The target is a phage associated protein, possibly a single domain of it.

Target sequence: MKIDYINFFEQVVPDWMRESNVKMQEVGFNTEAYWQWANQSIVAICEKYGNDSLINGQFHLIWEWLEDKANGG

Starting binder sequence: NAIKKIIEEFKKLSEQSLRMYLYYFVRYVARKAGKELYDKAKGIYDKNKEDIKKLLKEIEELLKEIVEKKGSKEAEELLEAIEEILKALQ

Folding the sequences together gives this model.
Amino acid sequence: MKIDYINFFEQVVPDWMRESNVKMQEVGFNTEAYWQWANQSIVAICEKYGNDSLINGQFHLIWEWLEDKANGG
Amino acid sequence: NAIKKIIEEFKKLSEQSLRMYLYYFVRYVARKAGKELYDKAKGIYDKNKEDIKKLLKEIEELLKEIVEKKGSKEAEELLEAIEEILKALQ
Repeated sequence: MKIDYINFFEQVVPDWMRESNVKMQEVGFNTEAYWQWANQSIVAICEKYGNDSLINGQFHLIWEWLEDKANGG
Repeated sequence: NAIKKIIEEFKKLSEQSLRMYLYYFVRYVARKAGKELYDKAKGIYDKNKEDIKKLLKEIEELLKEIVEKKGSKEAEELLEAIEEILKALQ
């Protein structure tokens, strides 16, 4: 599977971040609804790219960053 | 059980997607239960990377502890889904 990493970083990641901001406004940050959406959407994107290590690593970093913010860090 | 439906969707896609969803969701559930349980959740994934059945059993044990010590509707729902998956793997 050939992965277009440029498109991933230029479009997929920014689009996800915008969707995340909209979702936070709709259901609130650090809510069950937000995290269910976030976990589900991240895993779906990673599966779409065949669970490539760079793709998964980028979203893992984003997920941990959000988790830290939810914990007050 | 909405969690069960999501888990079945990812199980159909790949074992790695199922592992990834379970890991993130268990971390979320454990984090709400406190630091000790959160630390245990973080350790489960790396310990059982190669064997999905073993991973599911470790997660099941952690979720039972979360329900017992703190109570959690999300943990109870995830337990139901995991028990059904473990039955299917017998």

All structures and binding outcomes here are computed predictions, not measurements.

## Trial 1: position 27

With binder arginine 27 swapped to leucine, the variant is predicted to associate far less readily than its parent, the best design so far. Arg27, on the binder's second helix, forms salt bridges with target Glu64 and Glu67. Leucine is shorter and uncharged, which probably explains why no reliable binding arrangement emerges.

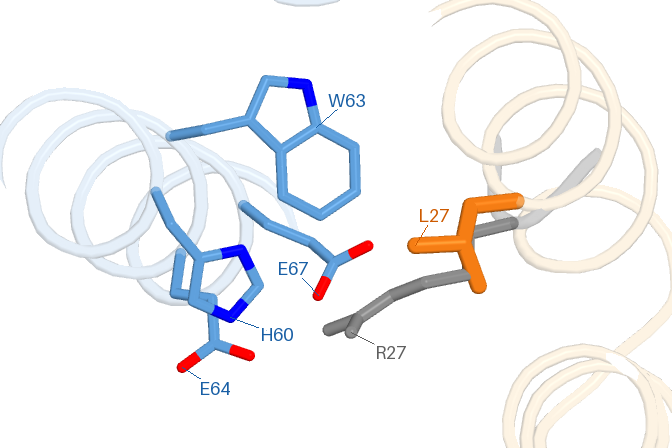
Arginine 27 to leucine, overlaid on the parent's pose near target Glu64 and Glu67, with the old side chain gray, the new one orange and target residues blue. Only one of the repeated predictions is pictured each time, with dashes for its possible hydrogen bonds; the text follows the consensus of the predictions, so the two can differ.

## Trial 2: positions 6 and 17

When binder isoleucine 6 goes to glutamate and serine 17 to phenylalanine, predicted affinity falls steeply. In the parent, first-helix Ile6 rests against target Gln40, and Ser17 hydrogen-bonds to target Glu47. The variant cannot be placed with confidence. Phenylalanine adds bulk and lacks serine's hydroxyl, but either swap could be responsible.

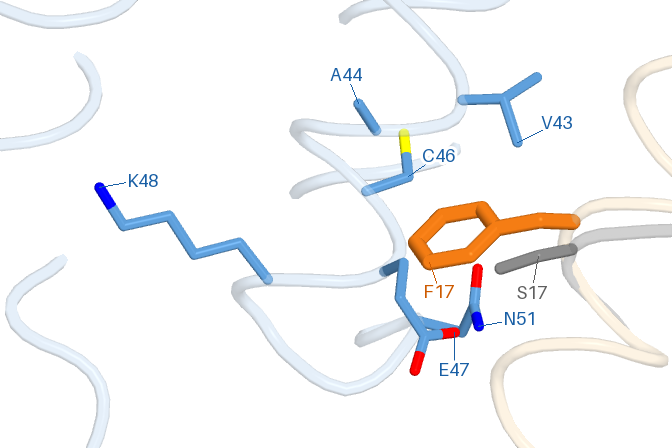
Serine 17 to phenylalanine, overlaid on the parent's pose near target Val43, Glu47 and Asn51.

## Trial 3: position 74

Given a swap of binder glutamate 74 to isoleucine, predicted binding rises. Glu74, on the fifth helix, holds its negative charge close to that of target Glu32. Isoleucine keeps the contact and presumably relieves the repulsion. Binder Arg31 also settles against target Trp35, although Ser17 and Tyr21 lose some packing. This variant becomes the parent.

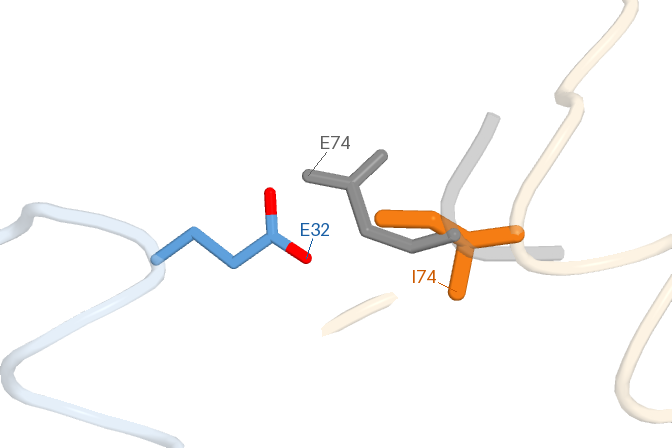
Glutamate 74 to isoleucine, beside target Glu32.

## Trial 4: positions 9 and 24

Binder glutamate 9 goes to phenylalanine and tyrosine 24 to leucine; relative to the parent, predicted binding deteriorates sharply. Glu9 has no steady partner, whereas Tyr24 hydrogen-bonds to target His60 and lies against both His60 and Trp63. Leucine cannot make that bond, but without a dependable model of the complex, the two swaps cannot be judged separately.

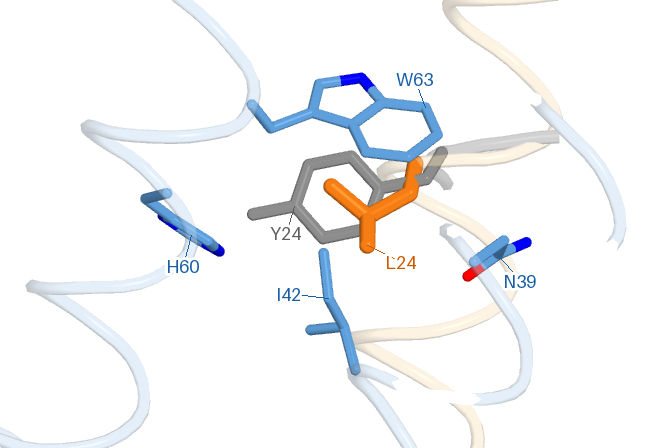
Tyrosine 24 to leucine, with target Asn39, Ile42, His60 and Trp63.

## Trial 5: positions 9 and 20

Predicted affinity is essentially unchanged after swapping binder glutamate 9 to phenylalanine and methionine 20 to leucine. Leu20 touches target Val43 and Cys46, as methionine does. Phe9 newly reaches target Gln40 and Val43, but binder Ile6 and Phe10 lose their hold on that patch, suggesting that contacts are traded with little net gain. Neither swap is kept.

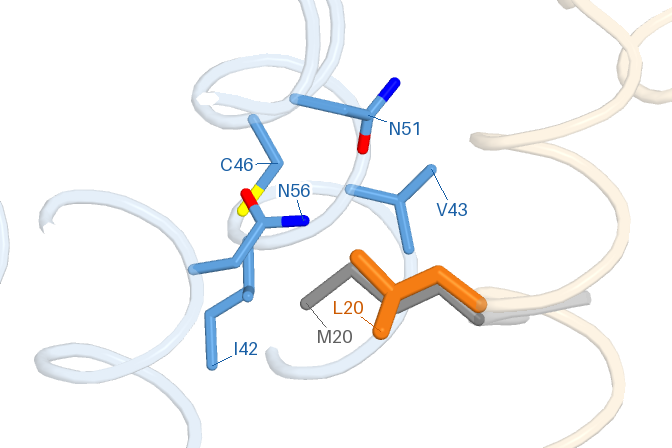
Methionine 20 to leucine, near target Ile42, Val43 and Cys46.

## Trial 6: positions 24 and 25

With binder tyrosine 24 swapped to leucine and phenylalanine 25 to glutamate, the variant is predicted to associate more readily than the parent. Leu24 gives up target His60, keeps Trp63 and gains Asn39 and Ile42, a largely nonpolar setting. Where Phe25 merely leans on target Gln36, Glu25 accepts hydrogen bonds from the amides of Gln36 and Asn39. Binder Met20 shifts from target Cys46 to His60.

Both swaps carry forward. Neither earns the credit alone, and the contrast with trial 4 suggests that the value of Leu24 depends on the swap accompanying it.

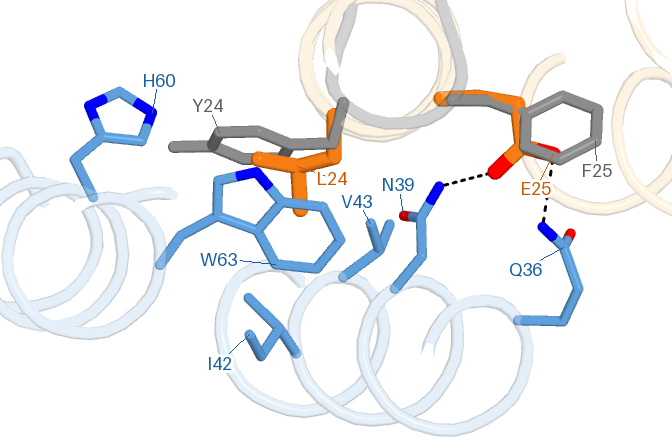
Tyrosine 24 to leucine and phenylalanine 25 to glutamate, with target Gln36, Asn39, Ile42 and Trp63.

## Trial 7: position 23

When binder tyrosine 23 becomes glutamate, predicted affinity drops heavily. Tyr23 packs against target His60; glutamate hydrogen-bonds to it instead. Binder Met20 also leaves His60, and Leu24 leaves target Ile42. The new bond apparently cannot replace the ring's broad surface, and a negative charge may be unwelcome near target Glu64. The parent stands.

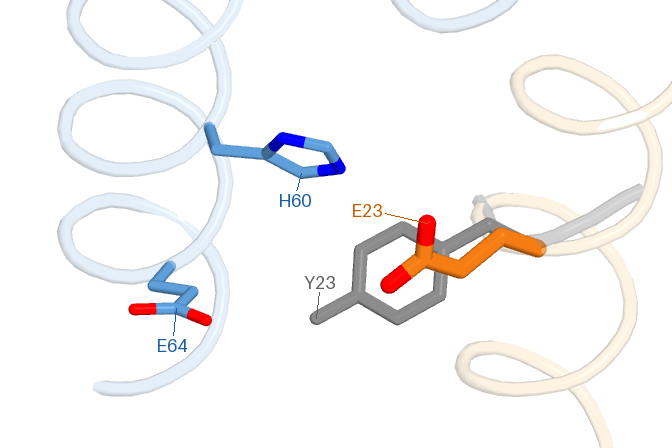
Tyrosine 23 to glutamate, near target His60 and Glu64.

## Trial 8: position 27

Given a swap of binder arginine 27 to aspartate, predicted binding plunges. The parent's Arg27 pairs with target Glu67, while the variant finds no convincing fit. Aspartate removes the salt bridge and probably adds repulsion, though trial 1 shows that even an uncharged replacement can be costly.

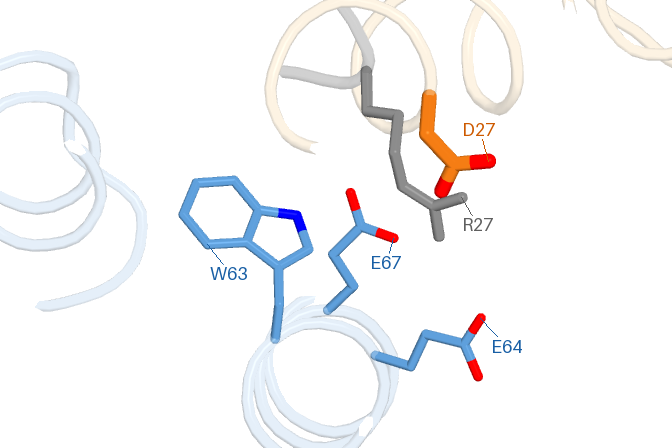
Arginine 27 to aspartate, with target Trp63, Glu64 and Glu67.

## Trial 9: positions 24 and 25

Binder leucine 24 goes to lysine and glutamate 25 to proline; predicted binding deteriorates severely, and the placement becomes uncertain. Lysine would bring a charge to where Leu24 meets target Ile42 and Trp63. Proline would forfeit the hydrogen bonds to target Gln36 and Asn39 and could distort the helix. Either might account for the loss.

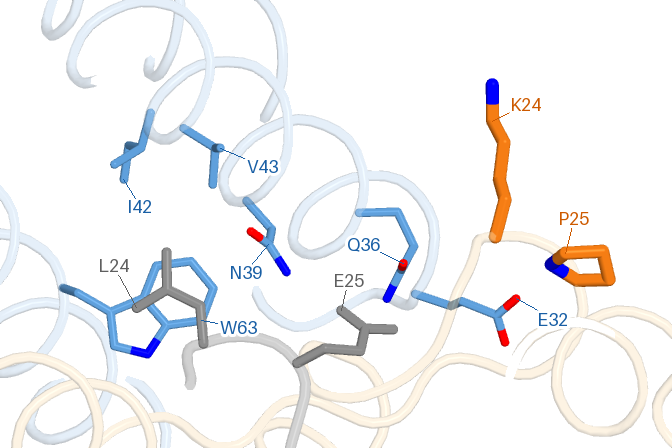
Leucine 24 to lysine and glutamate 25 to proline, overlaid on the parent's pose near target Gln36, Asn39, Ile42 and Trp63.

## Trial 10: positions 31 and 45

Predicted affinity is greatly reduced after swapping binder arginine 31 to lysine and tyrosine 45 to methionine. Arg31 hydrogen-bonds to target Asn30 and lies against Trp35 and Glu67. Lysine abandons Asn30 and Trp35, bonding to the backbone of Glu67 and touching Asn71. On the third helix, Met45 loses tyrosine's contact with target His60. Both swaps remove a flat group from beside an aromatic ring, so both may contribute.

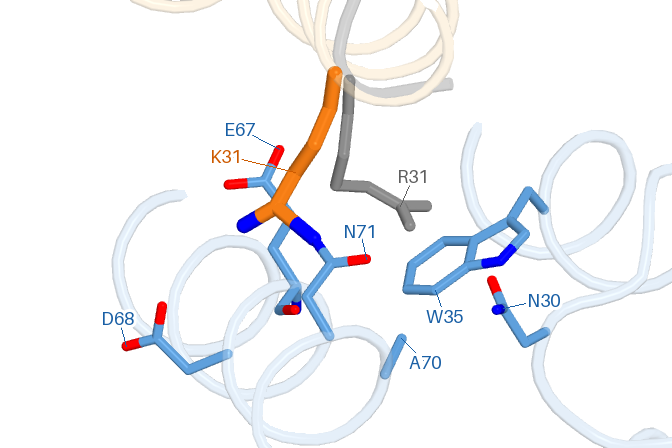
Arginine 31 to lysine, with target Asn30, Trp35, Glu67 and Asn71.

## Trial 11: positions 17 and 28

With binder serine 17 swapped to glycine and tyrosine 28 to methionine, the variant is predicted to associate much less readily, and no trustworthy complex emerges. Glycine cannot supply serine's hydrogen bond to target Glu47 and tends to loosen helices. Methionine lacks the ring that Tyr28 sets against target Trp35. Their separate costs are unknown.

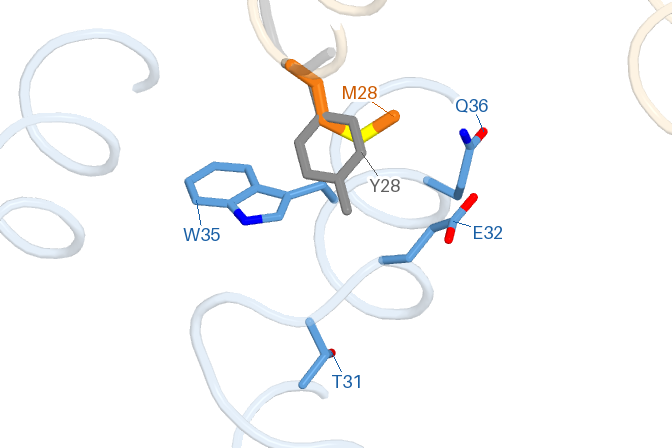
Tyrosine 28 to methionine, near target Glu32, Trp35 and Gln36.

## Trial 12: positions 27 and 38

When binder arginine 27 goes to lysine and tyrosine 38 to leucine, predicted affinity falls a long way. Both original residues engage target Glu67, Arg27 by a salt bridge and third-helix Tyr38 by a hydrogen bond and packing. The variant has no well-defined position on the target. Retaining a positive charge is insufficient here, though the lost hydroxyl may matter as much as lysine's different shape.

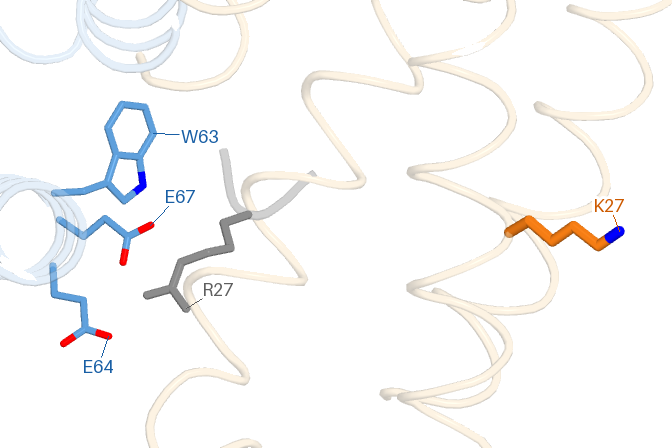
Arginine 27 to lysine, overlaid on the parent's pose near target Trp63, Glu64 and Glu67.

## Trial 13: position 20

Given a swap of binder methionine 20 to leucine, predicted binding rises. Met20 touches target Val43 and His60; leucine keeps Val43 and exchanges His60 for Cys46. Binder Arg27 now hydrogen-bonds to His60 and Ser17 to target Asn51, while Tyr21 and Arg31 shed some contacts.

The compact, branched side chain may fit this nonpolar patch better. Its neutral showing in trial 5 could reflect the accompanying Phe9 or the different residues then at 24 and 25. This variant becomes the parent.

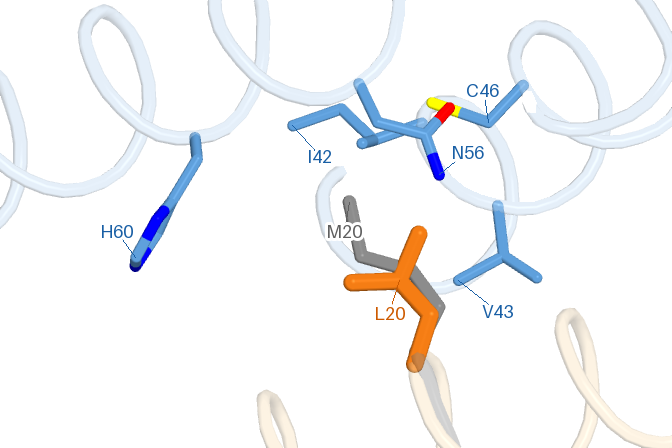
Methionine 20 to leucine, with target Val43, Cys46 and His60.

## Trial 14: position 32

Binder lysine 32 goes to phenylalanine; relative to the parent, predicted binding deteriorates greatly. Lys32, on the second helix, only grazes target Asn30, yet the variant cannot be positioned reliably. So faint a contact does not explain the loss.

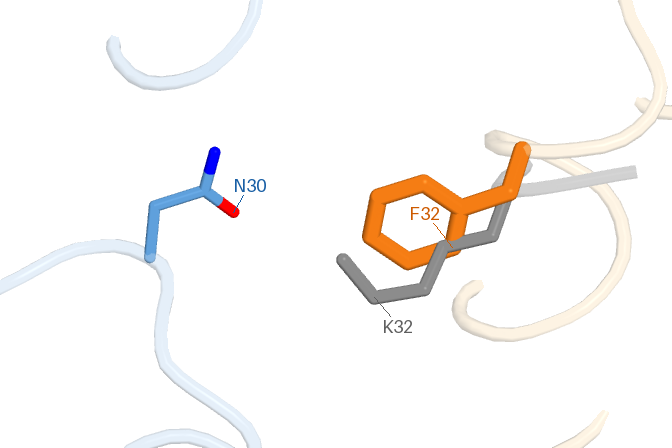
Lysine 32 to phenylalanine, beside target Asn30.

## Trial 15: position 77

Predicted affinity is much reduced after swapping binder glutamate 77 to lysine. In the starting design, Glu77 sits near the like charge of target Glu32, but neither the parent's glutamate nor the new lysine has a steady target contact. Binder Phe10 loses target Val43, and Arg27 loses its bond to target His60. The effect seems indirect, and its cause is unclear.

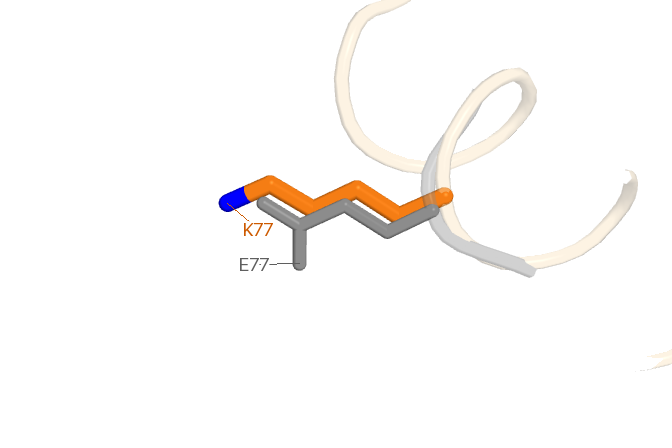
Glutamate 77 to lysine, with no target residue close enough to be drawn.

## Trial 16: position 27

With binder arginine 27 swapped to tyrosine, the variant is predicted to associate far less readily and has no credible docked arrangement. The parent's Arg27 hydrogen-bonds to target His60, lies along Trp63 and forms salt bridges with Glu64 and Glu67. Tyrosine can pack and hydrogen-bond, but probably lacks the needed combination of reach and positive charge.

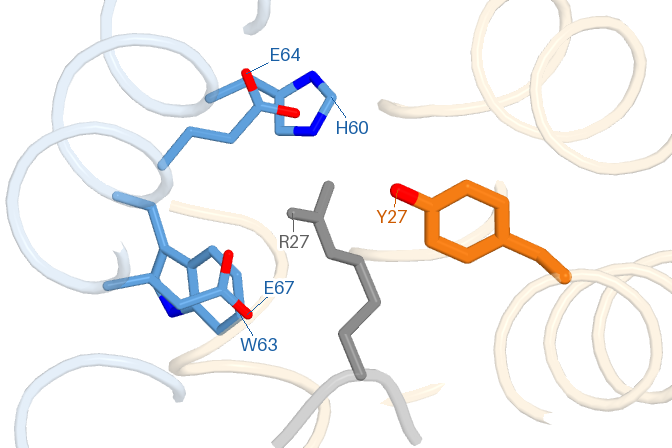
Arginine 27 to tyrosine, overlaid on the parent's pose near target His60, Trp63, Glu64 and Glu67.

## The resulting design

The best design comes from trial 13 and carries methionine 20 to leucine, tyrosine 24 to leucine, phenylalanine 25 to glutamate and glutamate 74 to isoleucine. Its interface is modelled with confidence, and it is predicted to bind far better than the starting design.

Final binder sequence: NAIKKIIEEFKKLSEQSLRLYLYLEVRYVARKAGKELYDKAKGIYDKNKEDIKKLLKEIEELLKEIVEKKGSKIAEELLEAIEEILKALQ

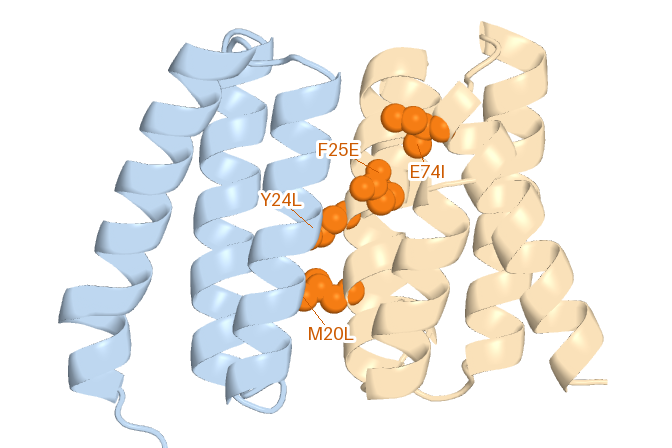
The final complex, with the target pale blue, the binder pale orange and side chains that differ from the start as orange spheres.

## What this target wants

The predictions favor an interface carried mainly by the binder's second helix. At its center, Leu20 and Leu24 cover target Val43, Cys46, Ile42 and Trp63. Beside them, Arg27 meets target Glu64 and Glu67, supported by Arg31 and Tyr38. Every variant lacking Arg27 fares much worse.

Around this center, the models favor aromatic rings at binder 23 and 28, against target His60 and Trp35. They also favor hydrogen-bonding side chains: Ser17 for target Glu47 and Asn51, and Glu25 for target Gln36 and Asn39. Binder Ile6 and Phe10 extend the packing to target Gln40 and Val43, and nonpolar Ile74 suits the spot beside target Glu32. The preferences at 17, 24, 25, 28, 31 and 38 rest on paired swaps and are less certain.

The predictions argue against acidic residues at binder 23, 27 or 74, and against assuming that lysine can stand in for arginine. They also favor leaving Lys32 and Glu77 in place, since swaps at both prove costly despite little or no contact with the target.